The target is a type II toxin-antitoxin system RelE/ParE family toxin from Bacillales.

Target sequence: MNRSIIWLPTVRAKLIQFRSERFTPEETFDFISQVVLEVEDYLMNPIIGKTYMEEFGEYKGITRIVVKKFRIYFEQVDGVFTIVALLFPGEK

Starting nanobody, numbered sequentially along its chain: DVQLVESGGGLVQPGGSLRLSCAASGFTFSDYGMGWFRQAPGKEREFIGAIEWSGGPLYYADSEQGRFTISRDNSKNTLYLQMNSLRPEDTAVYYCAKSWSWLFGGSGGDGYNYWGQGTLVTVSS

Here is the predicted structure of the unmutated complex.
Amino acid sequence: MNRSIIWLPTVRAKLIQFRSERFTPEETFDFISQVVLEVEDYLMNPIIGKTYMEEFGEYKGITRIVVKKFRIYFEQVDGVFTIVALLFPGEK
Amino acid sequence: DVQLVESGGGLVQPGGSLRLSCAASGFTFSDYGMGWFRQAPGKEREFIGAIEWSGGPLYYADSEQGRFTISRDNSKNTLYLQMNSLRPEDTAVYYCAKSWSWLFGGSGGDGYNYWGQGTLVTVSS
């Protein structure tokens, strides 16, 4: 059974635009690179109890994980994980 | 099988220029980010810079001070490193590396799953 991960173009664009006045350019580069790596690692090797379905709000009914305080929302069909939204740390 | 083959290294005088190439095969090159690293004798591997899958956002380590340019040609499955104003401290083996994903693999080696064998650059009078 093959598994694959699709990042919607809007999610890619949002992540690449992440900025923090407290990070150097190198720290920002490493940080967003690590977010992608950890998200893909979690989705390919799920850990019991690490995913949650949102019960309320804009993303009700959509499954999420949290990586480095980013909320990552995804859908799964037949081993294909599609990342449909991403919220930055502290974003509401 | 994934292969990365660097070329274009050699002996160059200080102030000179070199263009390194990294020929990629065994994977869909245009789906992945790539990075350049180097290792001087007796030193730890040093990150030079990285480029995402589309050739868009680039990141360079501060140590190159604007002298190096990374580019890619997805139609030729080739990654490039243009090095200008070379100095003796640029002497090293230069490696290209394939990211795990569409984005950068980071400045450490853990975000890269395949590495080339390296090409030697010697900067000396």

All structures and outcomes here are computed predictions, untested by experiment.

## Design 1: Trp102 to Lys

What happens if we mutate tryptophan 102 to lysine in the binder's CDR3?

Prediction: Computed binding goes down. Trp102 rests against the target's Trp7, Arg12, Ile16 and Val36, whereas the lysine design cannot be placed reliably. A flexible, charged chain probably replaces a broad ring poorly on this largely hydrophobic patch.

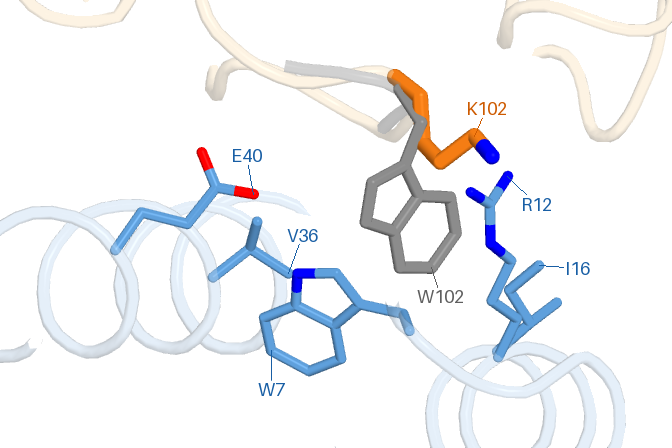
Trp102 (old side chain, gray) to Lys (new, orange), overlaid on the baseline pose, with target Trp7, Arg12, Ile16, Val36 and Glu40 in blue. In every panel, a dashed line is a polar contact in that particular model; the description keeps to bonds found in a majority of the models.

## Design 2: Phe104 to Leu

How does phenylalanine 104 to leucine, also in CDR3, fare?

Prediction: The mutation is predicted to destabilize the complex. Phe104 lies against target Phe29 and makes a backbone hydrogen bond with target Ser33. The pose with leucine is uncertain, but losing the contact between aromatic rings is a plausible cause.

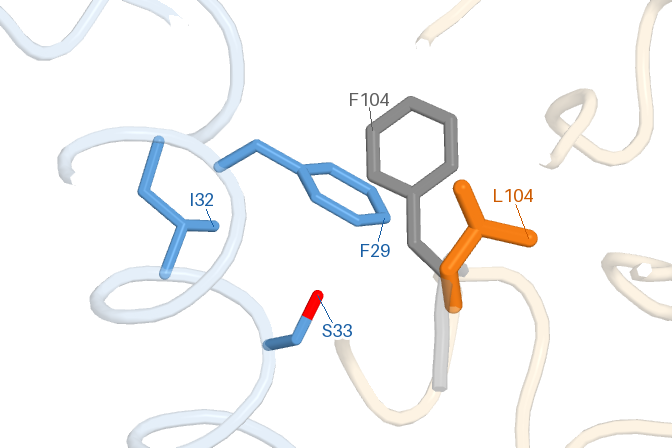
Phe104 to Leu, beside target Phe29, Ile32 and Ser33.

## Design 3: Tyr112 to Asp

What about tyrosine 112 to aspartate, late in CDR3?

Prediction: Predicted binding is reduced. Tyr112 has no consistent contact with the target, and the aspartate design has no dependable pose. Contacts do not explain this result, though the ring may support the loop's shape.

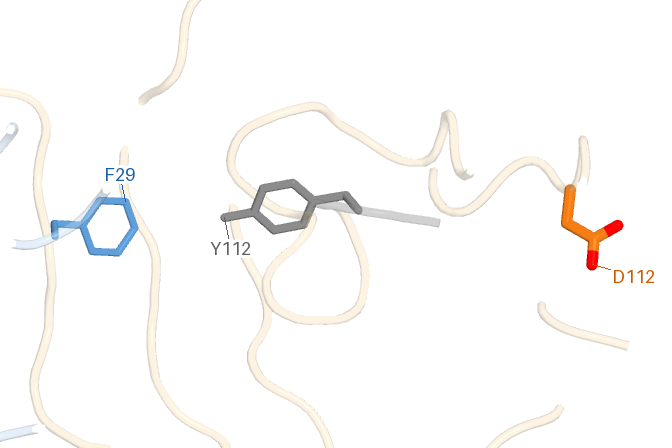
Tyr112 to Asp, overlaid on the baseline pose, with target Phe29.

## Design 4: Ser107 to Arg

What does serine 107 to arginine do in CDR3?

Prediction: Predicted binding is essentially unchanged. Serine makes side-chain and backbone hydrogen bonds with target Asp30. Arginine keeps the backbone bond, leans on Asp30 and forms a salt bridge with it, while binder Ala50 loses contact with target Phe29. These gains and losses may cancel.

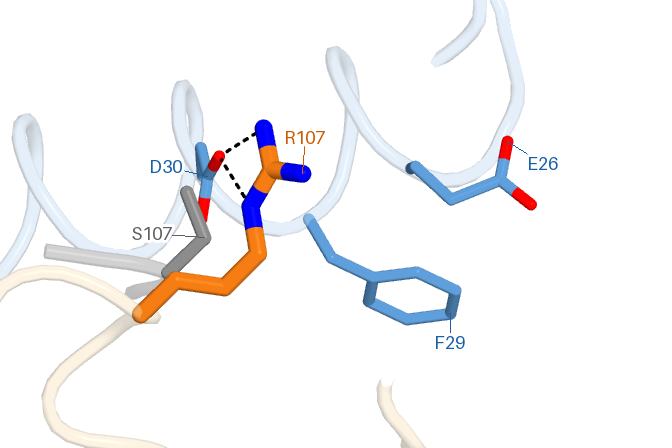
Ser107 to Arg, near target Glu26, Phe29 and Asp30.

## Design 5: Gly105 to Gln

Suppose we mutate glycine 105 to glutamine in CDR3. What follows?

Prediction: Computed binding falls. Glycine only grazes target Ser33, and with glutamine the binder's placement is unclear. The position may lack room for a side chain, or need a backbone shape that glycine adopts easily.

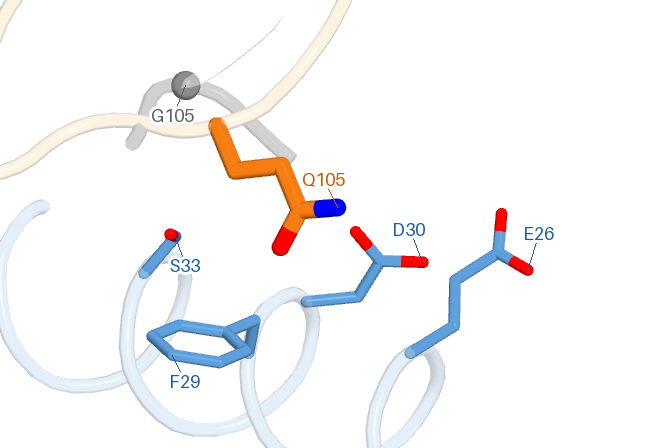
Gly105 to Gln, with target Glu26, Phe29, Asp30 and Ser33.

## Design 6: Leu103 to Val

How does the complex respond to leucine 103 to valine in CDR3?

Prediction: Computed binding stays about level. Leu103 sits against target Ile32 and Val36. The smaller valine may preserve enough hydrophobic surface, although its pose is too uncertain to show this.

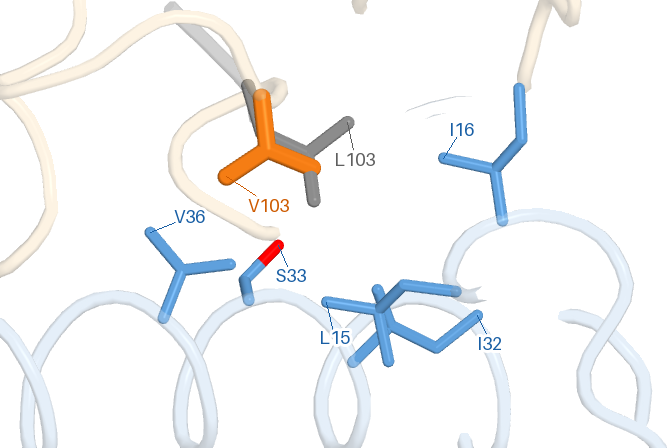
Leu103 to Val, among target Leu15, Ile16, Ile32, Ser33 and Val36.

## Design 7: Tyr59 to His

Turning to the binder's CDR2, what would you expect from tyrosine 59 to histidine?

Prediction: Predicted binding is about the same. Tyr59 lies against target Glu26 and Phe29. Histidine's smaller ring might serve similarly, but this design gives no trustworthy pose to inspect.

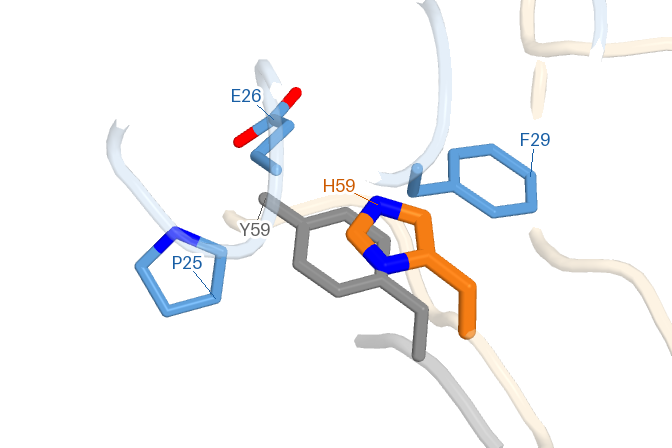
Tyr59 to His, beside target Pro25, Glu26 and Phe29.

## Design 8: Pro57 to Leu

And proline 57 to leucine, also in CDR2?

Prediction: Computed binding holds steady. Both residues contact target Ile16, so the larger nonpolar side chain appears to offer nothing beyond what proline supplies.

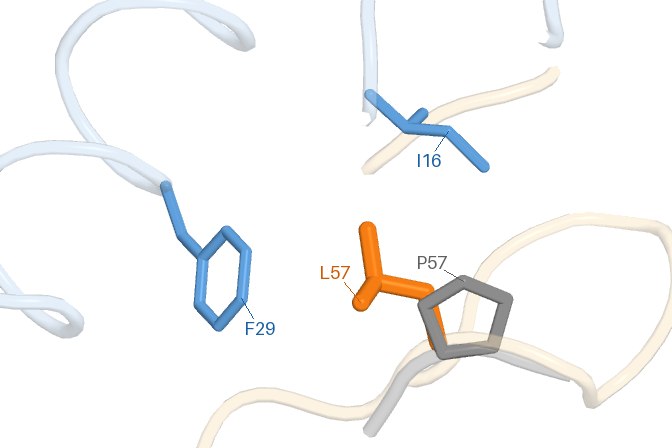
Pro57 to Leu, near target Ile16 and Phe29.

## Design 9: Tyr59 to Leu

What comes of mutating tyrosine 59 to leucine in CDR2?

Prediction: Predicted binding is effectively unchanged. Leucine keeps tyrosine's contacts with target Glu26 and Phe29, though binder Phe47 and Ala50 no longer meet Phe29. Together with histidine, this suggests that tyrosine itself is dispensable here. The starting design remains the baseline.

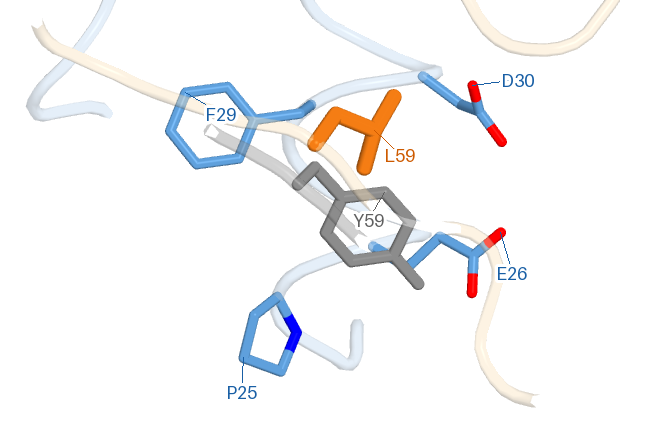
Tyr59 to Leu, with target Pro25, Glu26, Phe29 and Asp30.

## Design 10: Trp100 to Arg

Back in CDR3, how does tryptophan 100 to arginine fare?

Prediction: The mutation is predicted to stabilize the complex, and this design becomes the baseline. Tryptophan rests on target Leu37. Arginine preserves that contact and adds a salt bridge to target Asp41. Its long aliphatic stem and positive tip seem suited to a helix with hydrophobic and acidic residues one turn apart.

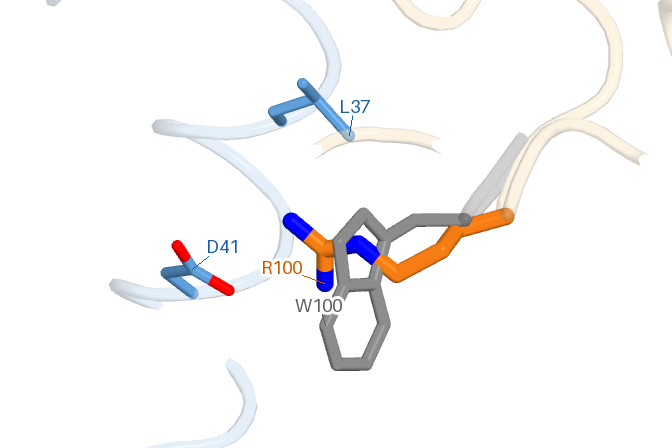
Trp100 to Arg, beside target Leu37 and Asp41.

## Design 11: Trp102 to Phe

With Arg100 in place, what does tryptophan 102 to phenylalanine do in CDR3?

Prediction: Computed binding goes down. In this baseline, Trp102 reaches target Trp7, Arg12, Leu15, Ile16 and Val36, while phenylalanine misses Leu15 and Ile16. Binder Leu103 also loses Ile16, although binder Trp53 picks it up. The patch seems to favor tryptophan's breadth.

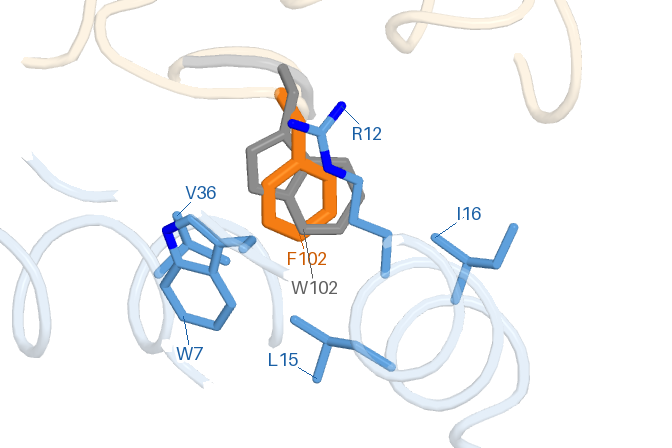
Trp102 to Phe, among target Trp7, Arg12, Leu15, Ile16 and Val36.

## Design 12: Gly105 to Asn

What happens with glycine 105 to asparagine in CDR3?

Prediction: Predicted binding is sharply reduced. Glycine brushes target Ser33 and Leu37, and the asparagine design has no reliable placement. As with glutamine, a side chain may crowd the target helix or distort the loop.

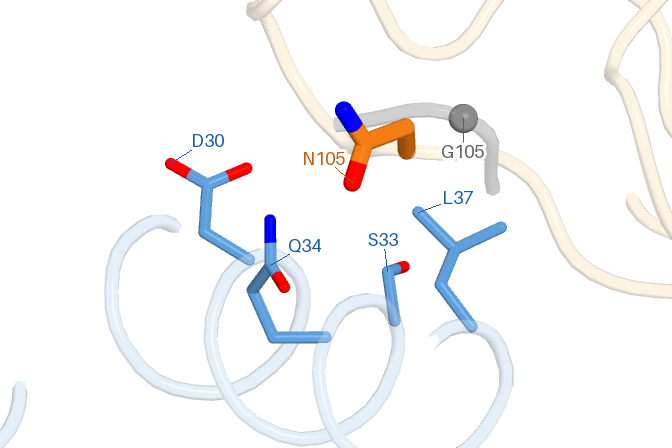
Gly105 to Asn, near target Asp30, Ser33, Gln34 and Leu37.

## Design 13: Asn113 to Asp

What is the effect of asparagine 113 to aspartate in CDR3?

Prediction: Computed binding hardly moves, and the baseline stays. Neither residue keeps steady contact with the target, which probably explains why the added charge matters little.

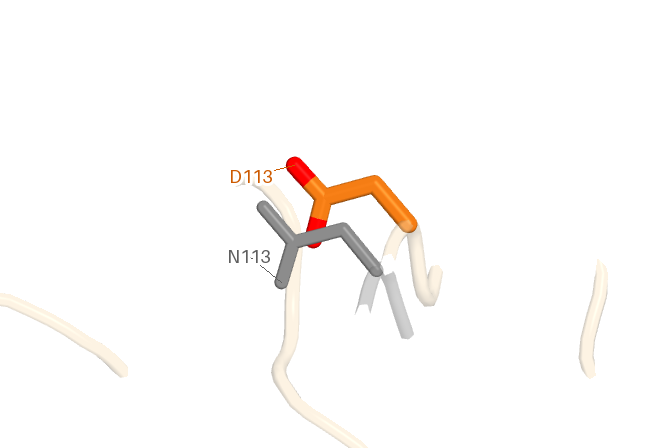
Asn113 to Asp, with no target residue close enough to draw.

## Design 14: Ser101 to Thr

How about serine 101 to threonine in CDR3?

Prediction: Predicted binding is improved, and Thr101 joins Arg100 in the baseline. Serine only skims target Val36 and Glu40, whereas threonine settles against both and against target Leu37. Its extra methyl group likely fills a small gap along the helix.

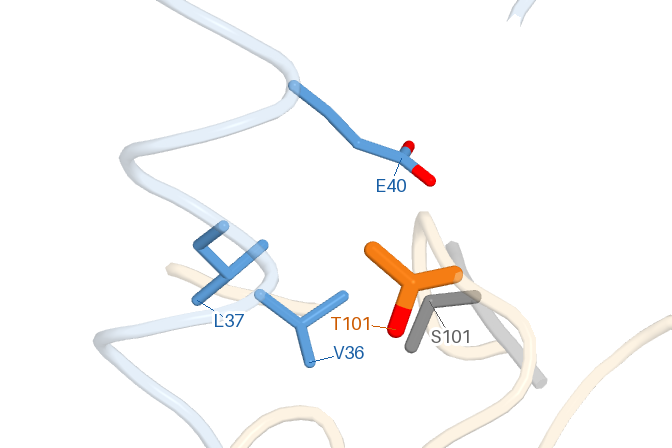
Ser101 to Thr, beside target Val36, Leu37 and Glu40.

## Design 15: Ser107 to Asn

What would you expect from serine 107 to asparagine in CDR3?

Prediction: Computed binding goes up, so Asn107 enters the baseline. Asparagine keeps the backbone hydrogen bond with target Asp30, trades serine's other bond to it for close packing, and adds a hydrogen bond to target Glu26. Spanning both acidic residues may be what helps.

Other contacts shift too and may contribute. Asp62 in the binder's framework now meets target Thr24 and gains hydrogen bonds with it and Glu26. Binder Phe47 and Ala50 lose target Phe29, and binder Trp53 loses target Arg12.

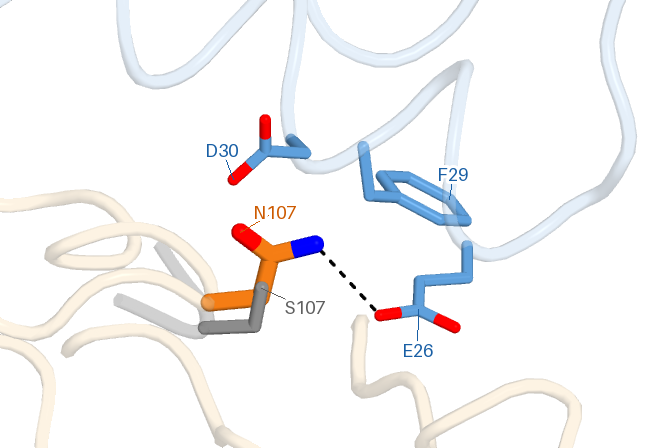
Ser107 to Asn, with target Glu26, Phe29 and Asp30.

## Design 16: Leu58 to Thr

What follows from leucine 58 to threonine in CDR2?

Prediction: The mutation is predicted to destabilize the complex greatly. Leucine makes only glancing contact with target Phe29, and threonine has no lasting target contact. Binder Pro57 loses its packing against target Ile16, as does binder Asp62 against target Thr24, while binder Trp53 regains target Arg12. Leu58 may therefore act indirectly, by positioning its neighbors.

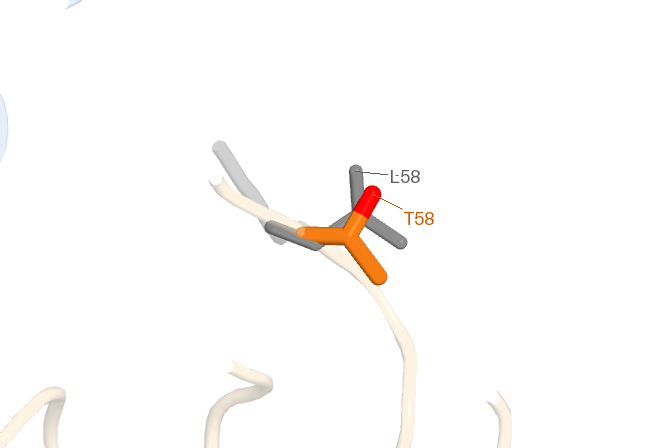
Leu58 to Thr, with no target residue near enough to show.

## Design 17: Thr101 to Arg

How does threonine 101 to arginine fare in CDR3?

Prediction: Computed binding drops steeply. Threonine fits against target Val36, Leu37 and Glu40, but the arginine design cannot be positioned with confidence. Although arginine could in principle pair with Glu40, it is probably too large for this space.

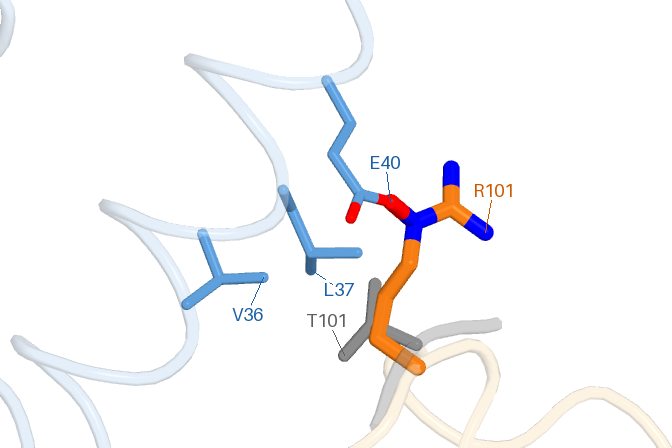
Thr101 to Arg, near target Val36, Leu37 and Glu40.

## Design 18: Leu103 to Gly

What does leucine 103 to glycine do in CDR3?

Prediction: Predicted binding is greatly reduced. In this baseline Leu103 contacts target Ile16, Ile32 and Val36, and with glycine the pose is unresolved. Unlike valine, glycine offers no hydrophobic side chain, so it likely leaves a cavity and loosens the loop.

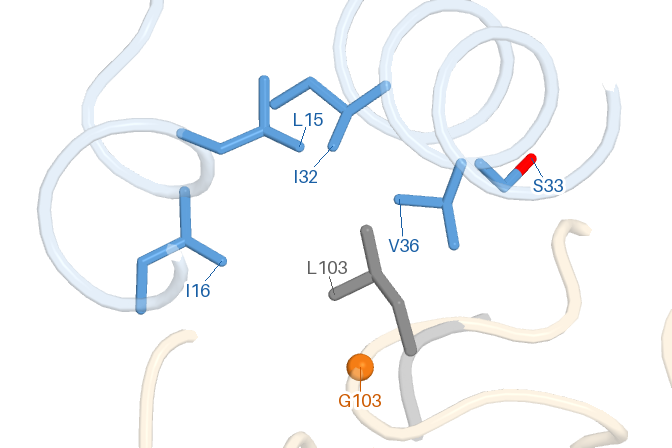
Leu103 to Gly, among target Leu15, Ile16, Ile32, Ser33 and Val36.

## Design 19: Leu103 to Trp

And at the same binder position, leucine 103 to tryptophan?

Prediction: Computed binding goes down by a wide margin. Tryptophan retains target Ile16 and Ile32, meets target Ser33, and hydrogen bonds to it and to the backbone of target Phe29. However, it loses target Val36, while binder Pro57 loses Ile16 and binder Asp62 loses target Thr24. The bulky ring probably shifts the interface at a cost that the new bonds cannot repay.

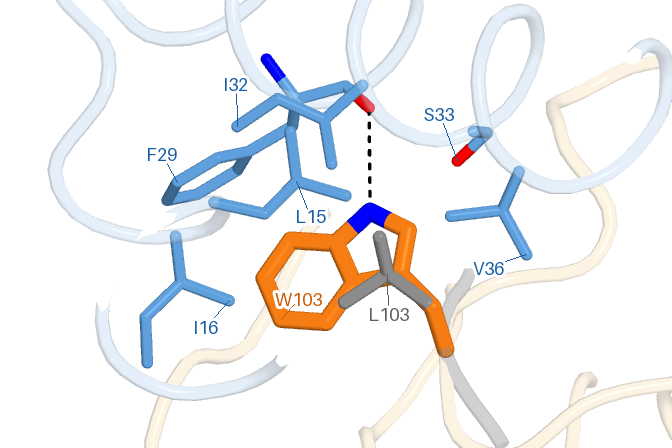
Leu103 to Trp, with target Leu15, Ile16, Phe29, Ile32, Ser33 and Val36.

## What the predictions favor

Design 15 is the best overall, carrying tryptophan 100 to arginine, serine 101 to threonine and serine 107 to asparagine. Its predicted binding is greatly improved over the start, and its interface is modelled with confidence.

Final sequence: DVQLVESGGGLVQPGGSLRLSCAASGFTFSDYGMGWFRQAPGKEREFIGAIEWSGGPLYYADSEQGRFTISRDNSKNTLYLQMNSLRPEDTAVYYCAKSRTWLFGGNGGDGYNYWGQGTLVTVSS

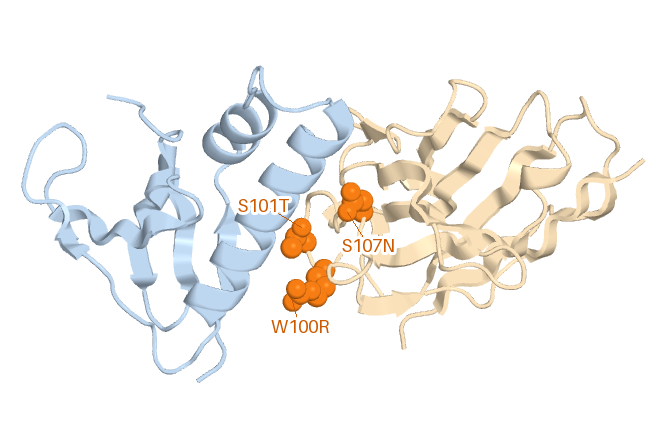
The final complex, with the target pale blue, the binder pale orange and side chains that differ from the start as orange spheres.

The predictions favor a binder whose CDR3 presses a hydrophobic core against the target's helices. Binder position 102 prefers a broad tryptophan over target Trp7, Arg12, Leu15, Ile16 and Val36. Position 103 suits a medium aliphatic side chain such as leucine, and 104 prefers phenylalanine against target Phe29.

Around this core, they favor arginine at binder position 100 to reach target Asp41, a compact threonine at 101, and asparagine at 107 to span target Glu26 and Asp30. Binder Pro57, Tyr59 and Asp62 complete the interface, with some latitude at 57 and 59.

The changes to avoid in the binder are lysine or a smaller ring at 102, leucine at 104, great bulk at 101 or 103, and glycine at 103. The predictions also favor keeping binder Gly105, Leu58 and Tyr112, even though they make little or no contact with the target.